A binder for this site on a Pseudomonas Rap1a/Tai family immunity protein had to meet two chemical demands at once. The helices and loops there present aromatic and aliphatic side chains, which gain from being buried, interspersed with charged and polar groups, which need a partner if they are to give up their water. All structures and outcomes below are computer predictions, and none was measured in an experiment.

Target sequence: MKAGIAAVVALVTSLGGANALADGNELLKQCQAMITFIDSDGKEGGGYGPGYCMGVLSGVTSLRGITNPTFPREYQTCLPTPAPPNIQAARIAVKFMKAYPEKLNLDDGLLVLMALQKAFPCKK

Starting nanobody: QVQLQESGGGLVQAGGSLRLSCAVSGIIFSAAILYWYRQAPGKQRELVAIITLFGSTQYADSAKGRFTISRDNTKNTVYLQMDNLKPEDTAVYYCNAFDPNGDYWGQGTQVTVSS

Residues are numbered sequentially along each chain, not by an antibody scheme. In the starting model, binder F98 lay among target F96, Y100, K103, L106 and M114, and binder P100 rested on target Y75, M114, Q117 and K118. Binder Y35, N96 and D103 gathered around target K103. Each trial made substitutions in the reference, the best design so far, and was compared with it.

## Trial 1: Y35E and F98I

Together, Y35E and F98I were predicted to destabilize the complex severely, leaving no reliable binding pose. Binder Y35 in CDR1 had packed against target K103, while F98 in CDR3 had covered a largely hydrophobic patch. Glutamate can pair with lysine and isoleucine is still nonpolar, but neither supplies the broad face of an aromatic ring, which may be what was missing.

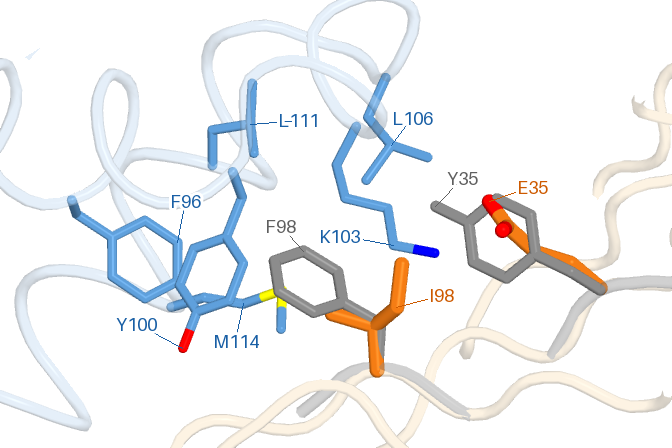
F98I and Y35E laid onto the reference pose near target F96, Y100, K103 and L106, with old side chains gray, new ones orange and target residues blue. In every panel, a dashed line is a polar contact in that particular model; the discussion ignores those that don't recur across predictions.

## Trial 2: N96D and F98D

N96D with F98D was expected to hurt badly, and the nanobody could not be placed with confidence. Binder N96 had hydrogen-bonded to target K103, so aspartate was chemically plausible there. At position 98, however, it would bring a charge against target L106 and M114, a costly burial that could have masked any benefit.

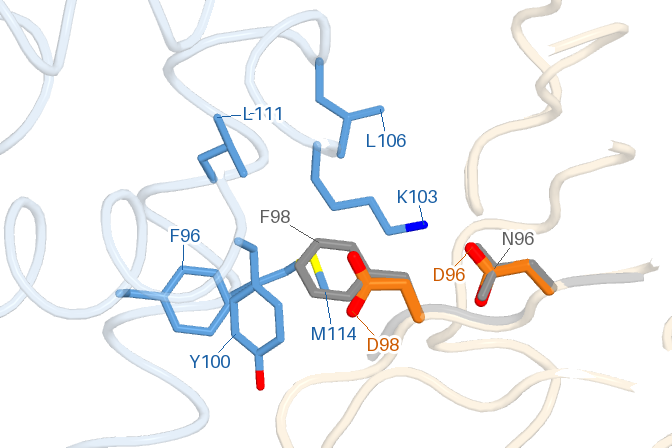
F98D and N96D on the reference pose, beside target F96, Y100, K103 and M114.

## Trial 3: I28Y, Q58L and F98M

With I28Y, Q58L and F98M, the modelled interface deteriorated so far that no dependable pose remained. Binder I28 in CDR1 had leaned on target P72 and Y75, and Q58 in CDR2 had only grazed target N105. Methionine is hydrophobic but flexible, and may have replaced the rigid F98 ring poorly, although the other substitutions could share the blame.

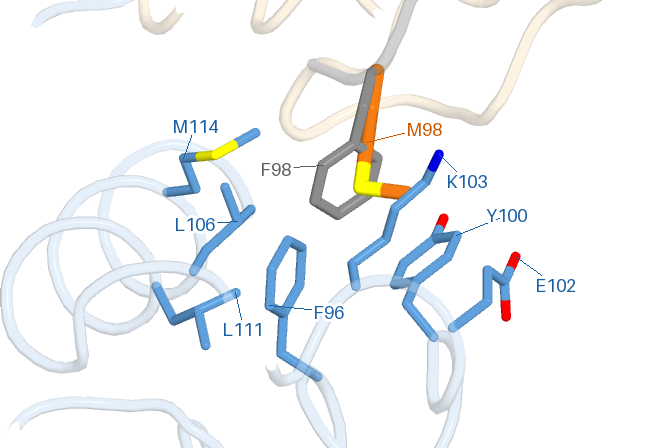
F98M on the reference pose, among target F96, Y100, K103, L106 and M114.

## Trial 4: F54N and P100V

F54N and P100V were predicted to destabilize the complex greatly, and its arrangement became uncertain. Binder F54 in CDR2 had covered target L110 and L113, a surface ill suited to a small polar amide. Valine kept position 100 nonpolar but gave up proline's backbone constraint, which may have shaped CDR3.

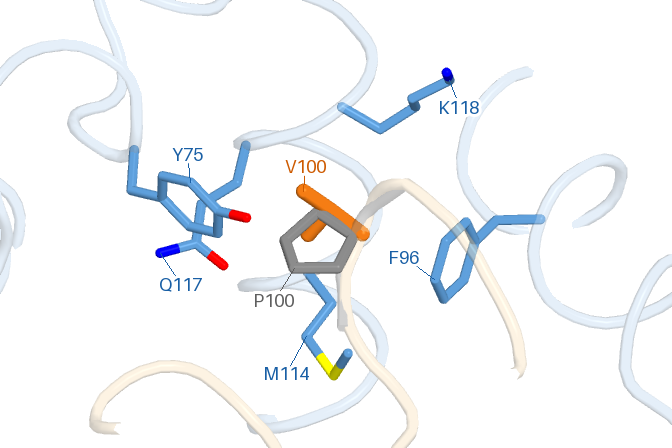
P100V on the reference pose, facing target Y75, M114, Q117 and K118.

## Trial 5: I28N, I33V and F54Y

I28N, I33V and F54Y were expected to help, and this variant became the reference. Binder Y54 kept a ring on target L110, lost the contact with L113 and gained a hydrogen bond to target D107. Binder N28 left target P72 and Y75 to hydrogen-bond with E74, while the shorter V33 retained target L106 but no longer reached L110.

Nearby, the backbone of binder A31 gained a hydrogen bond to target Y75, and binder A31 and L53 came off target F71. The new polar contacts plausibly outweighed the lost packing, but this trial could not apportion the credit.

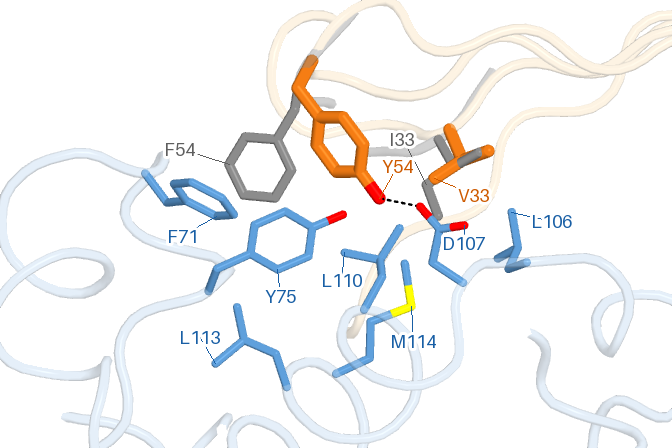
I33V and F54Y with target L106, D107, L110 and L113.

## Trial 6: Y54F and P100E

The modelled interface deteriorated sharply under Y54F and P100E, and no trustworthy pose emerged. Phenylalanine lacks the hydroxyl with which binder Y54 could bond to target D107. Binder P100 had been packing on target E74, Y75, M114 and Q117, so glutamate would have put a charge beside both nonpolar surface and another acid.

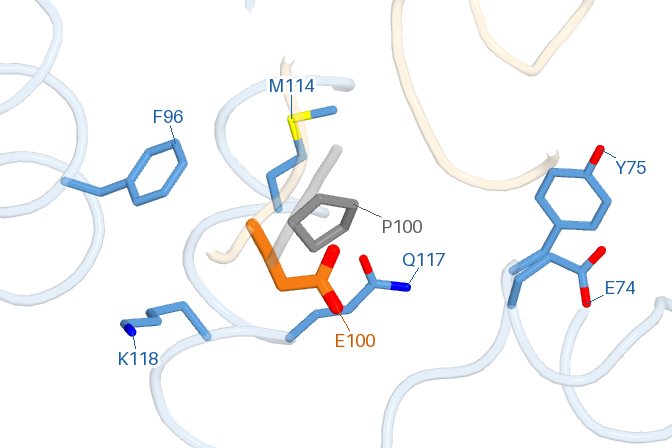
P100E near target E74, Y75, M114 and Q117.

## Trial 7: V33Y and I50F

V33Y and I50F were expected to hurt greatly, with no convincing placement of the binder. Its V33 had packed on target L106, and its I50 in CDR2 had brushed target N105 and L106. Two larger rings in this area may have crowded the interface instead of filling it.

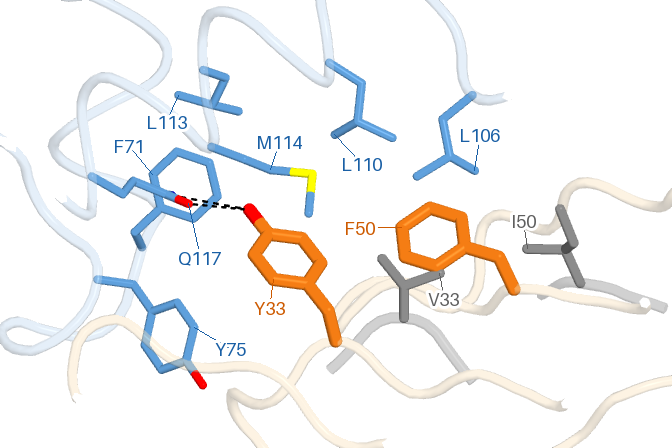
V33Y and I50F near target L106, L110 and M114.

## Trial 8: Y54R and D103R

Combining Y54R with D103R was predicted to destabilize the complex heavily, leaving the pose unresolved. Arginine at binder position 54 could in principle pair with target D107, but would sacrifice the ring on L110. Binder D103 in CDR3 had formed a salt bridge with target K103 while lying near the like-charged target E102. Reversing its charge would ease that repulsion but create another with the lysine, probably a poor exchange.

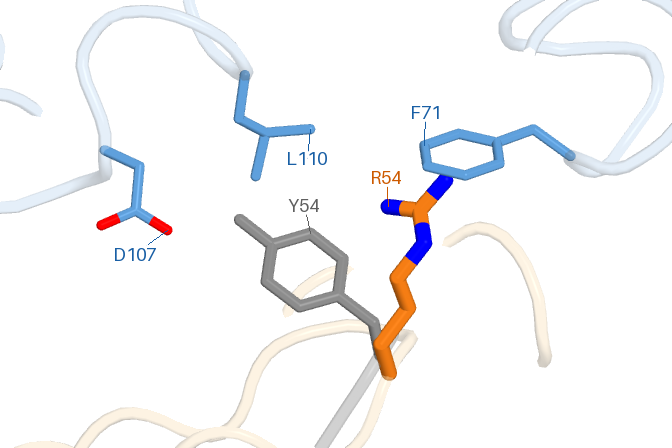
Y54R on the reference pose, beside target F71, D107 and L110.

## Trial 9: Y35I and F98Y

Y35I and F98Y made the modelled interface deteriorate drastically, and no pose could be trusted. Isoleucine removed the ring that binder Y35 had laid against target K103. F98Y added only a hydroxyl, but burying one without a partner is costly. Either effect could have been responsible.

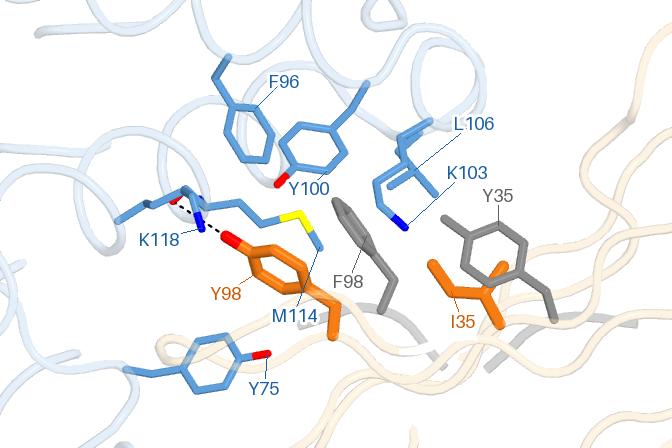
F98Y and Y35I with target F96, Y100, K103, L106 and M114.

## Trial 10: N28T and Q58K

N28T and Q58K were predicted to stabilize the complex, and both were carried into a new reference. Binder T28 gave up the hydrogen bond to target E74 and packed on P72 and Y75, as the original isoleucine had. Binder K58 only skimmed target N105, whose backbone Q58 had hydrogen-bonded in the previous reference.

Binder A31 lost its backbone bond to target Y75, but it and L53 returned to target F71, and binder D99 regained a hydrogen bond to Y75. Better seating against this aromatic surface may explain the gain, even though the substituted residues themselves lost hydrogen bonds.

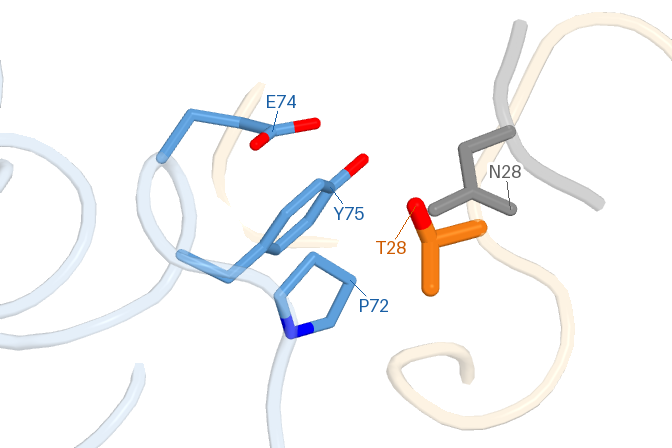
N28T beside target P72, E74 and Y75.

## Trial 11: T52S, Y54F and K58D

T52S, Y54F and K58D were expected to hurt severely, and the model settled on no credible pose. Serine lacks the methyl group of binder T52, which had been packing on target L110, and phenylalanine could not maintain the Y54 bond to target D107. K58D also brought a negative charge to the vicinity of that acidic loop, so several penalties may have accumulated.

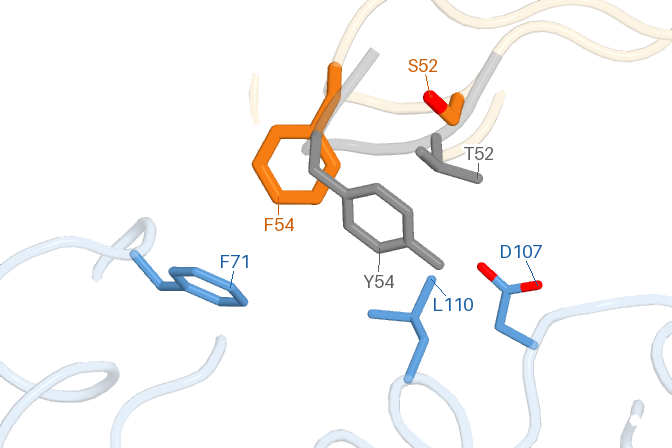
Y54F and T52S with target F71, D107 and L110.

## Trial 12: F98W and P100L

F98W with P100L was predicted to destabilize the complex substantially, and the binder shifted. Its W98 kept most of the old ring's partners but lost target F96. Binder L100 reached F96 instead, keeping target M114 and Q117 while losing Y75 and K118.

Binder Y35 and N96 both let go of target K103, and Y54 lost its bond to D107. New hydrogen bonds from binder S56 to target D107 and from binder N101 to target Y75 evidently did not compensate. The added bulk seems to have displaced the nanobody from a closer fit.

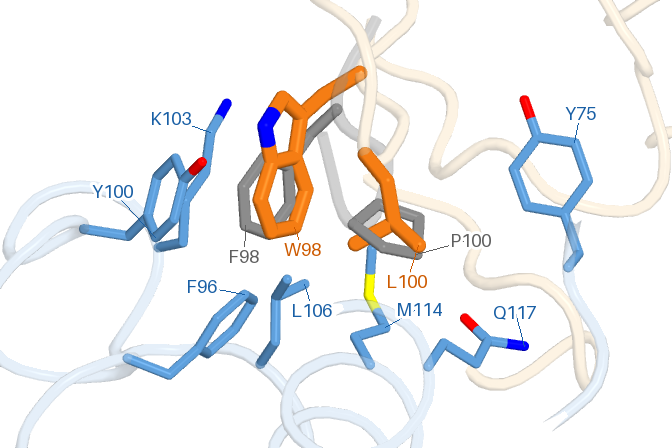
F98W and P100L among target Y75, F96, Y100, K103 and M114.

## Trial 13: Y54F and T57I

The modelled interface deteriorated with Y54F and T57I. Binder F54 packed on target F71, abandoning both L110 and the hydrogen bond to D107, and binder T28 moved from target P72 and Y75 to bond with E74. Position 57 in CDR2 had no persistent target contact before or after, so the missing hydroxyl was the likelier cause.

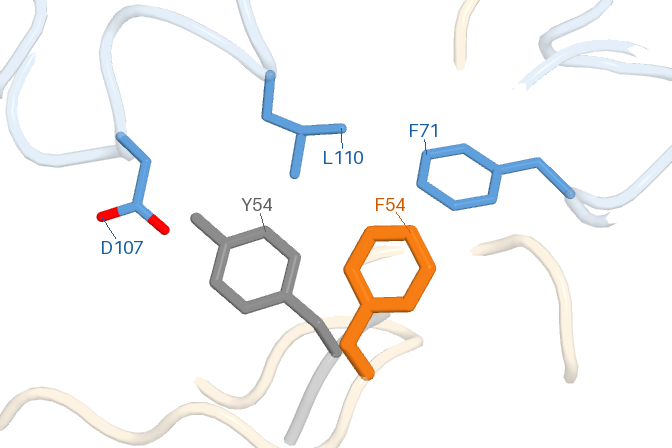
Y54F with target F71, D107 and L110.

## Trial 14: Y35W, K58Y and P100N

Y35W, K58Y and P100N were expected to do great harm, and the binding pose was no longer well defined. Tryptophan enlarged the binder's ring beside target K103, and tyrosine replaced a lysine that had scarcely met target N105. Asparagine put a polar amide where proline had fitted against target Y75 and M114, perhaps loosening CDR3 as well.

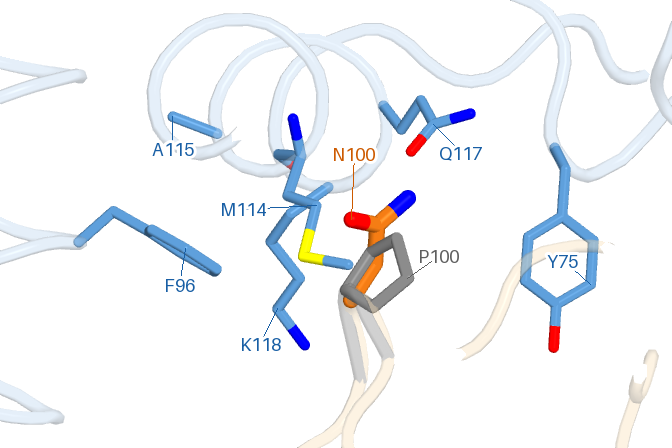
P100N on the reference pose, near target Y75, M114, Q117 and K118.

## Trial 15: T28I and A31L

T28I and A31L were predicted to destabilize the complex. Binder I28 met target P72 and Y75 just as threonine had, and L31 added P72 to alanine's contacts with target F71 and Y75. Farther away, binder L53 lost target F71 and binder P100 lost target K118. Extra bulk in CDR1 may have gained local packing at the expense of the other loops.

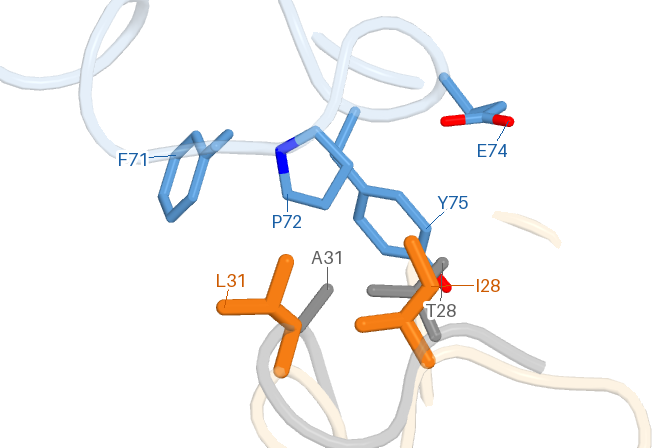
A31L and T28I against target F71, P72, E74 and Y75.

## Trial 16: Y35P, I50L and F98S

After Y35P, I50L and F98S, the modelled interface deteriorated profoundly and yielded no reliable pose. I50L was a mild change at a marginal contact, but the others removed both binder rings that had packed on target K103. Serine would leave the hydrophobic patch largely uncovered, and proline could distort the strand at position 35.

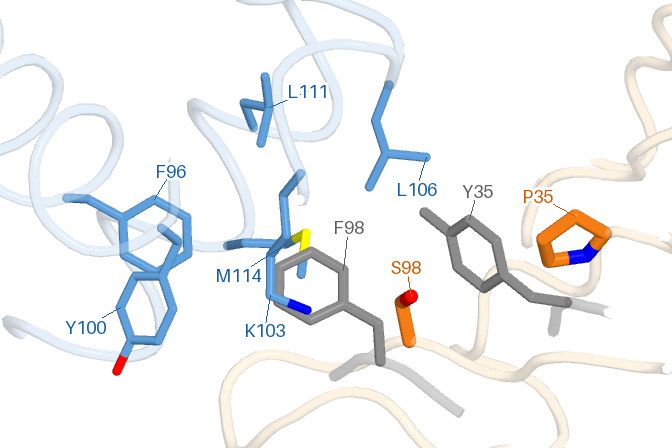
F98S and Y35P on the reference pose, near target F96, Y100, K103 and L106.

## Trial 17: T57I and N101Y

T57I and N101Y were expected to help, and the variant became the reference. Binder N101 in CDR3 had only brushed target Y75, Y100 and K118, whereas Y101 packed on Y75 and hydrogen-bonded to the backbone of target E74. Binder D99 also gained packing on Y75. Since I57 again made no lasting contact, the tyrosine was the more probable source of the gain, though it was never tested alone.

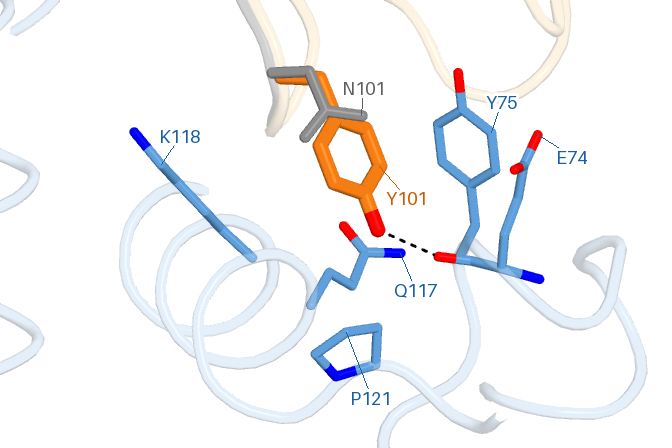
N101Y with target E74, Y75, Q117, K118 and P121.

## What the target wants

The design from trial 17 was the best overall, carrying I28T, I33V, F54Y, T57I, Q58K and N101Y. It was predicted to form a far more stable complex than the starting nanobody, with a confidently modelled interface in which binder K58 also bonded to the backbone of target N105.

Final nanobody: QVQLQESGGGLVQAGGSLRLSCAVSGITFSAAVLYWYRQAPGKQRELVAIITLYGSIKYADSAKGRFTISRDNTKNTVYLQMDNLKPEDTAVYYCNAFDPYGDYWGQGTQVTVSS

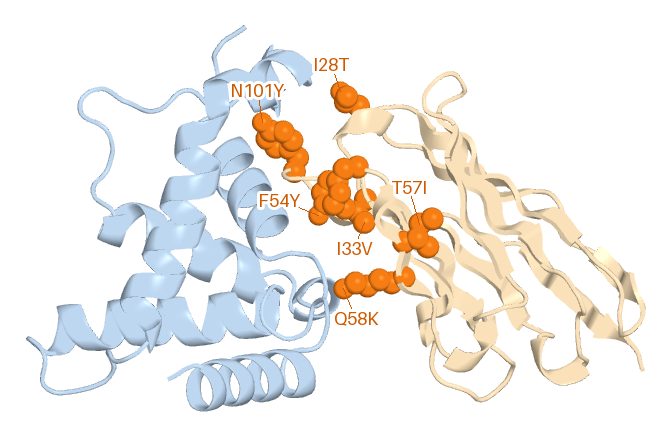
The whole final complex, with the target pale blue, the binder pale orange and side chains that differ from the start as orange spheres.

The predictions favor keeping binder F98 and P100 as a closely fitted nonpolar core on the patch around target M114. They also favor surrounding target K103 with binder Y35 for packing, N96 for a hydrogen bond and D103 for a salt bridge. Every variant that altered any of these five positions fared far worse, although each carried more than one substitution.

Around this core, the predictions favor tyrosines that both pack and hydrogen-bond: binder Y54 at target L110 and D107, and binder Y101 at target Y75 and the E74 backbone. Compact side chains appear to suit CDR1, with binder T28 and A31 against target F71, P72 and Y75, and binder V33 against L106. The changes to avoid are added bulk at these snug positions, polar or charged groups in the nonpolar core, a positive charge facing target K103 and loss of the hydroxyl at binder position 54.